Biochemist: The target is the circadian clock protein KaiB from Betaproteobacteria.

Its sequence is: MGEHGKFKYRFLLYVTGRTPRSLRACANLRHICEQYLGGEGIAYELSLIDILEHPELAETAHILATPAMIRTAPPPVCRIIGDLSDAAKVLAALGILDSDLPSGPSHKENMP

The starting nanobody, numbered sequentially along its chain, is: EVQLVESGGGLVQAGGSLRLSCVASGITIAGSILAWYRQPPGNERDWVATIDPFGTVYADSVKGRFTVSRDNAKNTLYLQMNSLEPEDTATYYCWDFWYDIWGQGTLVTVSS

In silico complex, binder last:
């Protein structure tokens, strides 16, 4: 059965190899998720995809600048490119603003 | 050129099943981020499911009844729809995130 978790956010981080830029992107995204989501009890799932370790993604590598972070849930799917060093920009671009962070109940559905 | 073509729609009685296909050309779907959407007559397009390299996320309205799969050899995404209800009546579209392209859609009509 195709069962899925009860997460509010799902992120994929695409990188090409273990470069300093890739490692920074990974560390930055983990920090953002821990600080602004996990610390507030907001469920999330984060997966790292190194294109060099996934031959099936070779064609994707032709069209994708890496590092790239893709939010695949909630809809709509959105993308940000770079090493994710500016947390405020990442949060804004991904719709994870102070207005989306719980100061009260952590429960929300934002899509119209 | 990149193209998605849906097929398999038709008229089916409530409780029935259909399998929709989305054949991709010009891109390889292995490892891609793909989604099914549907547009009920006279309504907005609704998200149905998203598949990425790590799994599938479903809208609450279809969980347990619909299953997404992909056949990399045929470069085809499937939507298996079971226990169909009249409210599942819609034009179904597949969408590729990387190229931001949609298919032309396939109409599913569920009669009581």
């Amino acid at each position: 059965m195709g069962e899925h978790g009860k997460f509010k956010y799902r992120f994929l981080l695409y990188v090409t190899g273990r470069t300093p830029r890739s490692l920074r992107a990974c560390a930055n995204l983990r920090h953002i998720c821990e600080q602004y989501l996990g610390g507030e009890g907001i469920a999330y799932e984060l997966s790292l995809i190194d294109i060099l370790e996934h031959p099936e993604l070779a064609e994707t590598a032709h069209i994708l600048a890496t590092p790239a972070m893709i939010r695949t849930a909630p809809p709509p799917v959105c993308r940000i490119i770079g090493d994710l060093s500016d947390a405020a920009k990442v949060l804004a671009a991904l719709g994870i603003l102070d207005s989306d962070l719980p100061s009260g109940p952590s429960h929300k559905e934002n899509m119209p | 050129e990149v193209q998605l073509v849906e097929s398999g729609g038709g008229l089916v009685q409530a409780g029935g099943s259909l399998r929709l296909s989305c054949v991709a050309s010009g891109i390889t779907i292995a490892g891609s981020i793909l989604a099914w959407y549907r547009q009920p007559p006279g309504n907005e397009r609704d998200w149905v499911a998203t598949i990425d390299p790590f799994g599938t996320v479903y809208a609450d309205s279809v969980k347990g009844r619909f299953t997404v799969s992909r056949d990399n050899a045929k470069n085809t995404l499937y939507l298996q729809m079971n226990s169909l209800e009249p409210e599942d009546t819609a034009t179904y579209y597949c969408w590729d995130f990387w190229y931001d392209i949609w298919g032309q859609g396939t109409l599913v009509t569920v009669s009581s």

Structural biologist: All the structures and binding effects here are predicted, and none is measured.

Biochemist: The first mutant is W98Y in CDR3, where Trp98 lies against the target's Tyr14, Thr60, Ile63, Leu64, Ile70 and Arg79. Is it an improvement or a regression from the starting baseline?

Structural biologist: A predicted regression, so Trp98 stays. The mutant has no reliable pose. Tyrosine's hydroxyl may be a poor match for this largely hydrophobic patch.

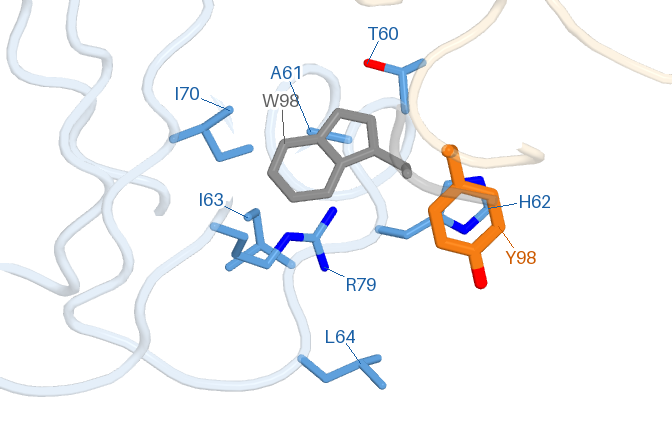
W98Y near Thr60, Ile63, Leu64 and Ile70, with the old side chain gray, the new one orange and these target residues blue. The close-ups each come from a single predicted structure, whose polar contacts are dashed; the description keeps to bonds found in a majority of the models.

Biochemist: In CDR2, Gly55 only grazes the target's Arg10. Where does G55F fall: stronger binder, weaker binder or no change?

Structural biologist: A stronger binder, by prediction, and the new baseline. Phe55 meets the target's Phe7, Arg10 and Glu45, though binder Phe97 loses target Cys78. The ring probably covers surface that glycine cannot reach.

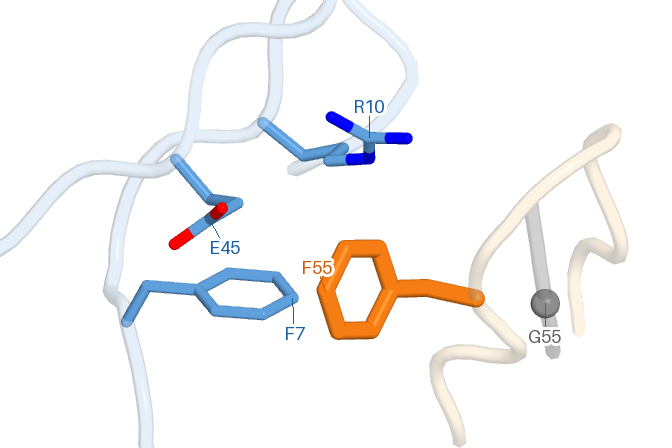
G55F with the target's Phe7, Arg10 and Glu45.

Biochemist: Phe97 in CDR3 rests on the target's Ile70, Val77 and Arg79. What is expected of F97Y?

Structural biologist: Binding is likely much impaired relative to the baseline. No dependable pose emerges, so the contacts cannot explain the hydroxyl's cost in this setting.

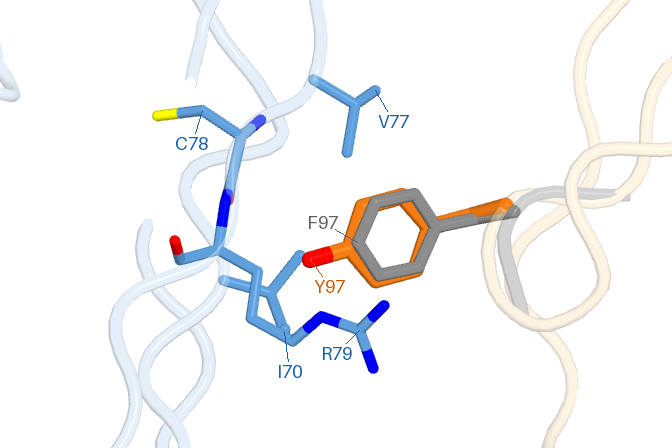
F97Y laid onto the earlier pose, with the target's Ile70, Val77, Cys78 and Arg79.

Biochemist: Phe54 in CDR2 touches the target's Ser47 and Ile49. Should F54V count as a gain of binding?

Structural biologist: No, it is predicted to lose heavily, and its placement is uncertain. With the present neighbors, the smaller side chain may leave a gap.

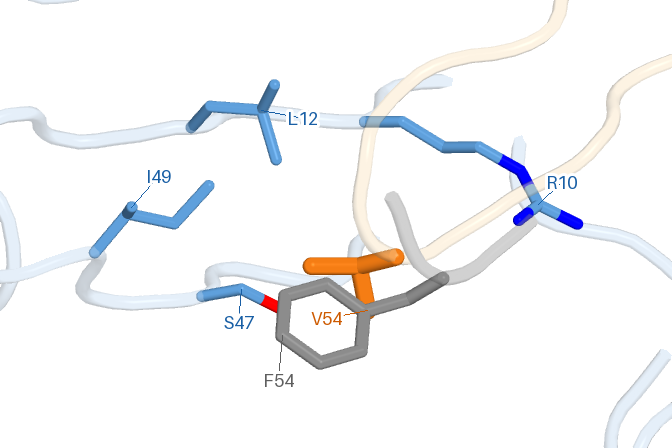
F54V with the target's Arg10, Leu12, Ser47 and Ile49.

Biochemist: Take T50V, D52N and F55T together in CDR2. Thr50 brushes the target's Thr72 and Val77. Asp52 forms a salt bridge with target Arg10, touches Leu12 and hydrogen-bonds to Thr72, while Phe55 covers target Phe7, Arg10 and Glu45. True or false: this mutant favors binding.

Structural biologist: False; it is expected to disfavor binding strongly, with no convincing pose. Losing the hydroxyl, the charge or the ring could each matter, but their effects cannot be separated here.

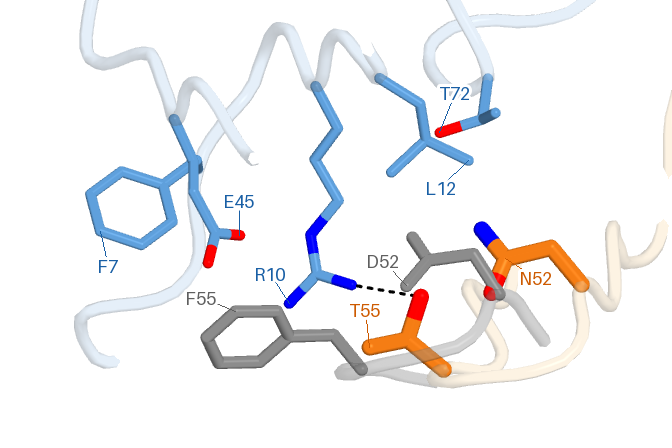
F55T and D52N with the target's Phe7, Arg10, Leu12, Glu45 and Thr72.

Biochemist: Now T28V and I33R in CDR1, plus W98F. Thr28 hydrogen-bonds to target Glu59. Ile33 contacts target Leu12, Tyr14, Ile70 and Thr72, and Trp98 contacts target Tyr14, Thr60, Leu64 and Ile70. Is the interaction likely to be reinforced?

Structural biologist: No, the prediction has it badly undermined, without a trustworthy pose. Burying arginine's charge among hydrophobic residues is a plausible cause, though no swap is isolated.

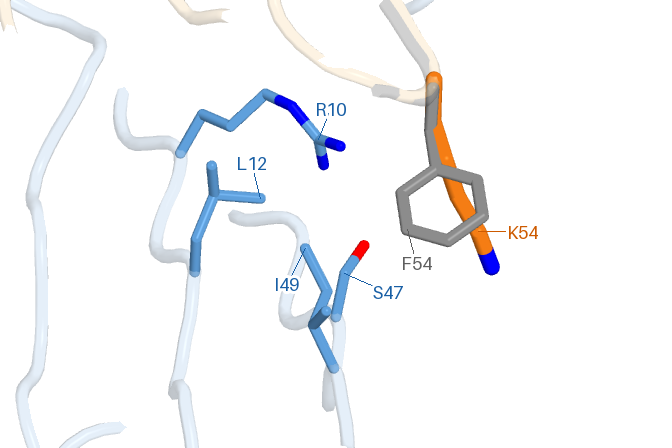
F54K with the target's Arg10, Leu12, Ser47 and Ile49.

Biochemist: In order, F54K comes just before that triple mutant, on the same baseline. It replaces the ring lying against the target's Ser47 and Ile49. Is that likely to reinforce the interaction?

Structural biologist: No, predicted binding falls steeply, and no clear pose emerges. A charged lysine probably suits the greasy surface around target Ile49 poorly. Neither it nor the T28V, I33R and W98F mutant is carried forward.

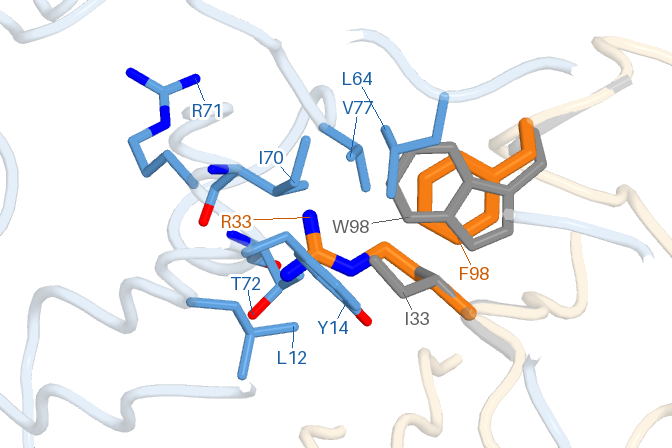
W98F and I33R laid onto the earlier pose, with the target's Leu12, Tyr14, Leu64, Ile70 and Thr72.

Biochemist: Thr50 in CDR2 makes only glancing contact with the target's Thr72 and Val77. Is T50A an improvement or a regression?

Structural biologist: A large predicted regression, with no reliable placement. Such light contacts don't explain it. Threonine may instead support the shape of CDR2.

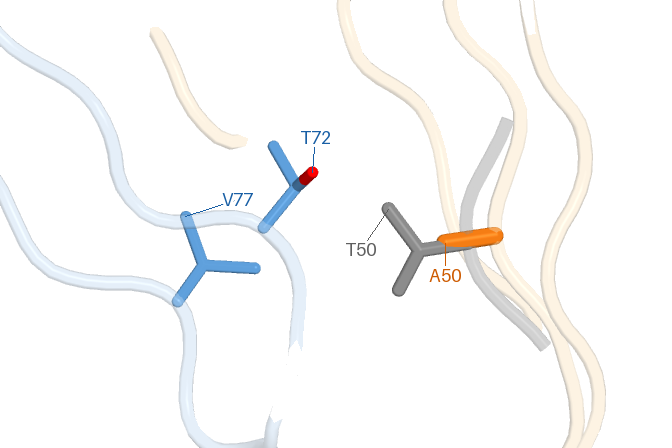
T50A laid onto the earlier pose, with the target's Thr72 and Val77.

Biochemist: W98F alone changes the ring facing the target's Tyr14, Thr60, Leu64 and Ile70. Stronger, weaker or no change?

Structural biologist: Stronger, as computed, and it becomes the baseline. Phe98 keeps those same partners, so a compact, nonpolar ring seems to fit well. The earlier triple mutant's loss therefore probably involves its CDR1 swaps.

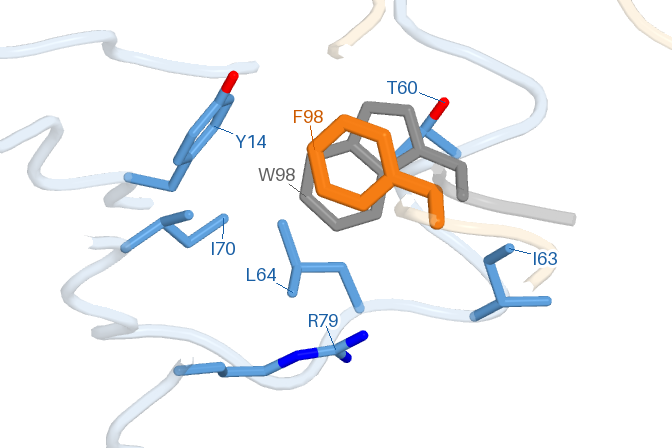
W98F with the target's Tyr14, Thr60, Leu64 and Ile70.

Biochemist: With Phe98 in place, binder Thr50 still just skims the target's Thr72 and Val77. What is expected of T50A now?

Structural biologist: Binding is again likely to be severely impaired, and the pose is unresolved. The preference for threonine holds with either ring at binder position 98.

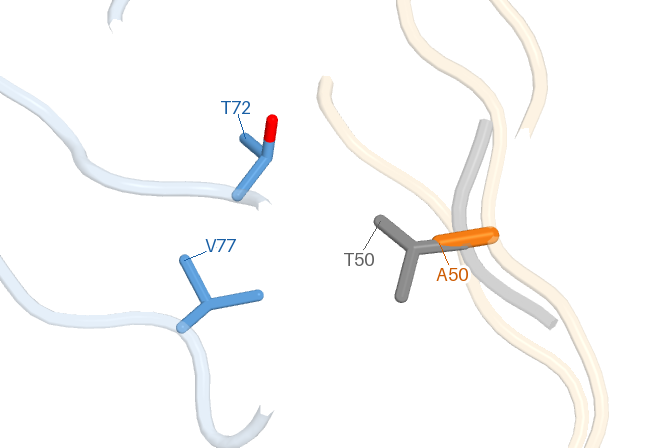
T50A overlaid on the earlier pose, beside the target's Thr72 and Val77.

Biochemist: Phe98 sits against the target's Tyr14, Thr60, Leu64 and Ile70. Does F98V gain binding?

Structural biologist: No, it is predicted to be neutral, and Phe98 stays. The pose shifts, bringing Val98 to the target's Ala61 and His62. Binder Trp47, Thr50 and Asp52 gain packing against target Ala73, Thr72 and Arg10, respectively. Meanwhile Thr28 loses its hydrogen bonds to target Glu59, and Ala30 leaves target Glu56. The gains and losses may cancel.

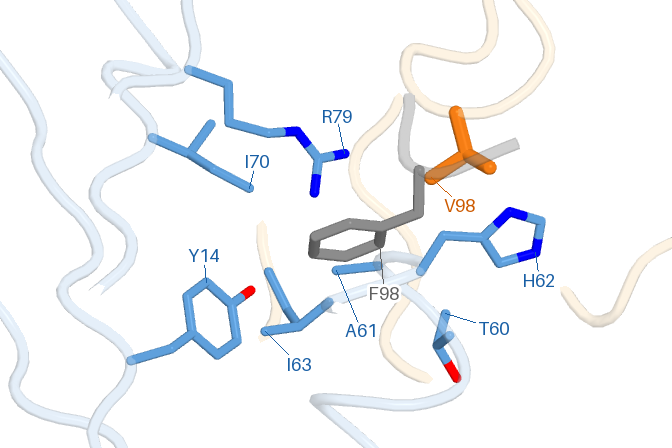
F98V with the target's Tyr14, Thr60, Ala61, His62 and Ile70.

Biochemist: Consider F54V, V57S and F97Y together. Phe54 touches target Ser47 and Ile49, Val57 in CDR2 touches target Phe7 and Ala73, and Phe97 touches target Ile70, Val77 and Arg79. True or false: the combination favors binding.

Structural biologist: True, in the prediction, and all three swaps enter the baseline. Val54 lies against target Leu12 and Ser47, and Ser57 hydrogen-bonds to target Arg10. Tyr97 keeps the old ring's partners and adds a hydrogen bond to target Arg79.

Elsewhere, Phe55 gains target Leu12 and Ser47, and Asp52 packs against target Thr72 but gives up its salt bridge to Arg10. Binder Ala30 and Ile33 lose target Glu56 and Leu12, respectively. Since F54V and F97Y each fare badly alone on an earlier baseline, their value seems to depend on context, perhaps on how CDR2 settles. No single swap can take the credit.

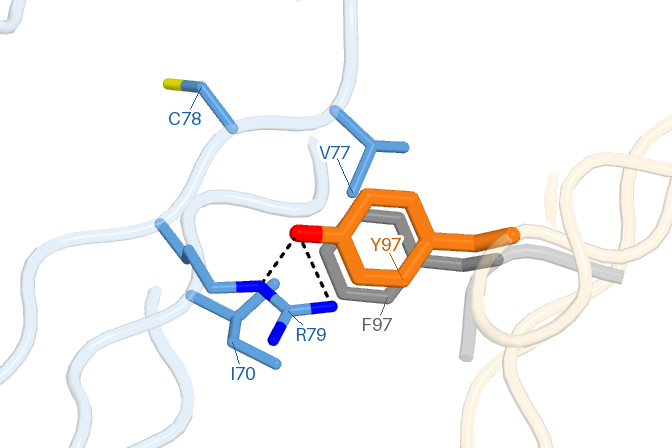
F97Y with the target's Ile70, Val77, Cys78 and Arg79.

Biochemist: Tyr99 in CDR3 leans on the target's Ile63. Is Y99K an improvement or a regression?

Structural biologist: Neither; it is predicted to perform on par, so the baseline stands. Lys99 makes no lasting target contact, which suggests that the tyrosine's contact contributes little.

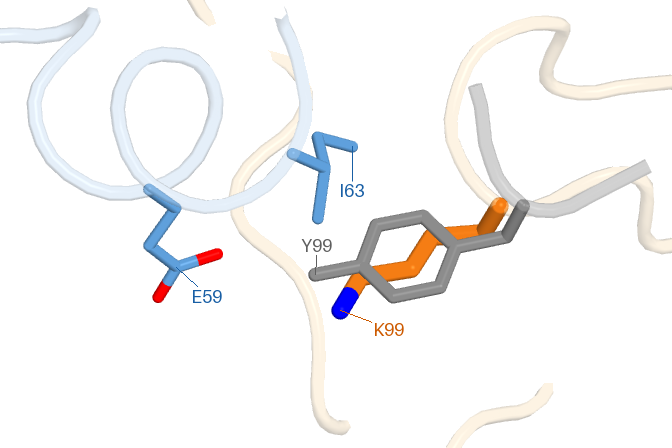
Y99K with the target's Glu59 and Ile63.

Biochemist: Ala30 in CDR1 scarcely reaches the target's Glu56. Is the A30M mutant stronger, weaker or unchanged?

Structural biologist: Essentially unchanged in predicted binding, and it isn't kept. Met30 packs against target Glu56, and Thr28 gains packing against target Glu59. Laying a nonpolar side chain beside a charged one probably earns little.

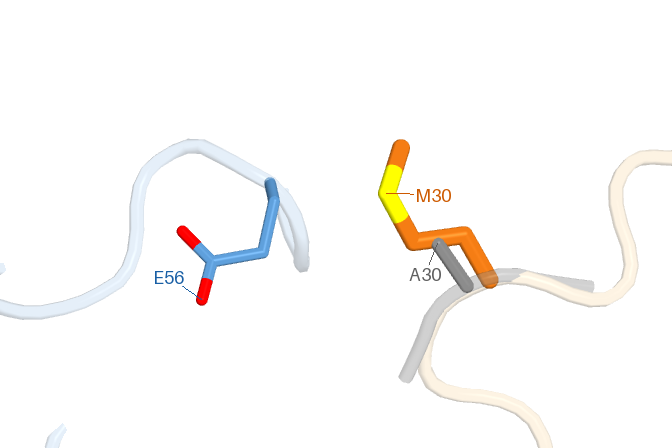
A30M with the target's Glu56.

Biochemist: Thr56 in CDR2 hydrogen-bonds through its backbone to the target's Arg10. What is expected of T56Q?

Structural biologist: Binding is likely comparable to the baseline, which keeps Thr56. Gln56 makes the same bond, presumably because a backbone contact depends little on the side chain.

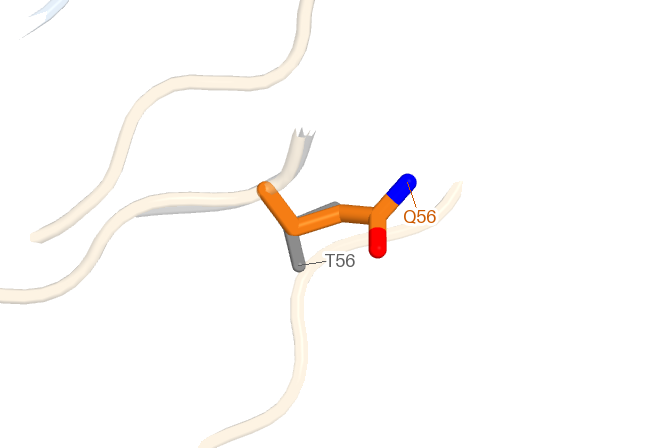
T56Q, with no target residue close enough to be drawn.

Biochemist: Tyr97 rests on the target's Ile70, Val77 and Arg79, and hydrogen-bonds to that arginine. Is Y97R a gain of binding?

Structural biologist: No, it is a large predicted loss. The nanobody adopts a different pose, where Arg97 hydrogen-bonds to the target's Ser47 and Leu48 backbone and touches its Ile49. The original site, hydrophobic and flanked by a positive charge, probably disfavors another arginine.

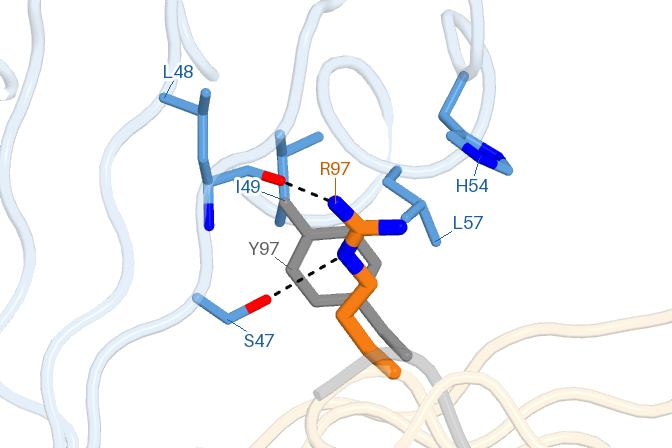
Y97R with the old binder laid onto the new pose, near the target's Ser47, Leu48 and Ile49.

Biochemist: Val54 nestles against the target's Leu12 and Ser47. True or false: V54L favors binding.

Structural biologist: False; it is expected to disfavor binding. The pose shifts, and Leu54 only brushes target Arg10 and Ser47. Binder Ile33 regains target Leu12. Asp52 recovers its salt bridge to target Arg10 but loses packing against Thr72, and Phe55 trades target Leu12 and Ser47 for Phe7. Leucine's longer shape may keep CDR2 from seating as it does with valine.

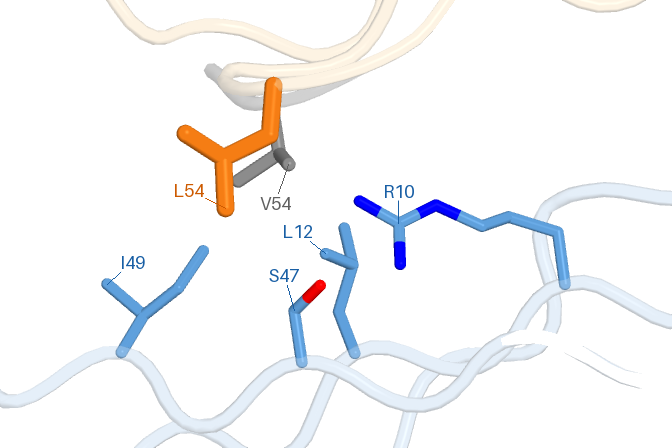
V54L with the target's Arg10, Leu12, Ser47 and Ile49.

Biochemist: V54H replaces that same valine beside the target's Leu12 and Ser47. Is the interaction likely to be reinforced?

Structural biologist: No, it is predicted to be greatly undermined, with no credible pose. Histidine may be too polar, and in this arrangement too bulky, for the spot beside target Leu12.

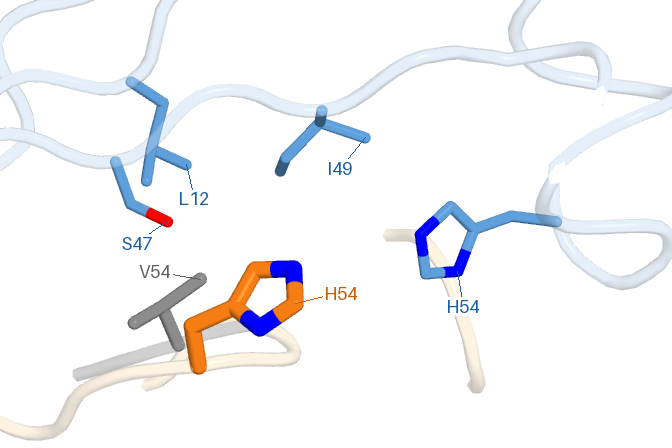
V54H laid onto the earlier pose, with the target's Leu12, Ser47 and Ile49.

Biochemist: Which design comes out best overall?

Structural biologist: The one carrying F54V, G55F, V57S, F97Y and W98F. It is predicted to bind far better than the start, and its interface is modelled with confidence.

Its sequence is: EVQLVESGGGLVQAGGSLRLSCVASGITIAGSILAWYRQPPGNERDWVATIDPVFTSYADSVKGRFTVSRDNAKNTLYLQMNSLEPEDTATYYCWDYFYDIWGQGTLVTVSS

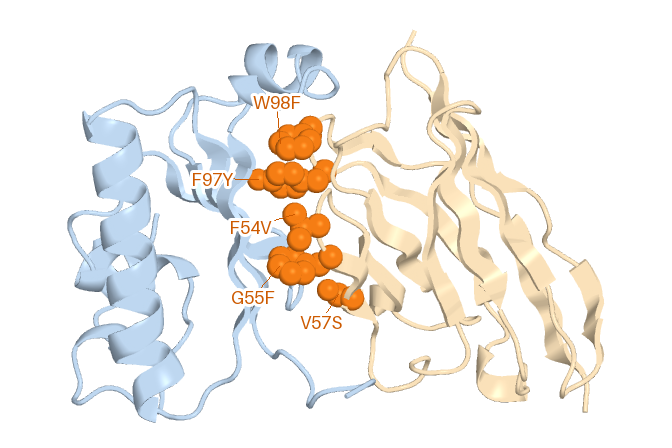
The whole final complex, with the target pale blue, the binder pale orange and side chains that differ from the start as orange spheres.

Biochemist: What does this target want from a binder?

Structural biologist: The predictions favor an interface carried mainly by CDR3 and CDR2. In CDR3, they favor an aromatic ring at position 97 against the target's Ile70, Val77 and Arg79. At 98, facing target Thr60, Ile63, Leu64 and Ile70, phenylalanine beats tryptophan, although valine does about as well in a shifted pose.

In CDR2, they favor Phe55 across the target's Arg10, Leu12, Glu45 and Ser47, compact Val54 beside it, and Ser57 hydrogen-bonding to target Arg10. Val54, Ser57 and Tyr97 are supported only as a set. Thr50 is worth keeping despite its light contact. So, more tentatively, are Thr28, Ile33 and Asp52, which change only alongside other swaps. Binder positions 30, 56 and 99 tolerate the swaps tried.

The predictions disfavor arginine at binder position 97, tyrosine at 98, alanine at 50, and lysine, histidine or, less severely, leucine at 54.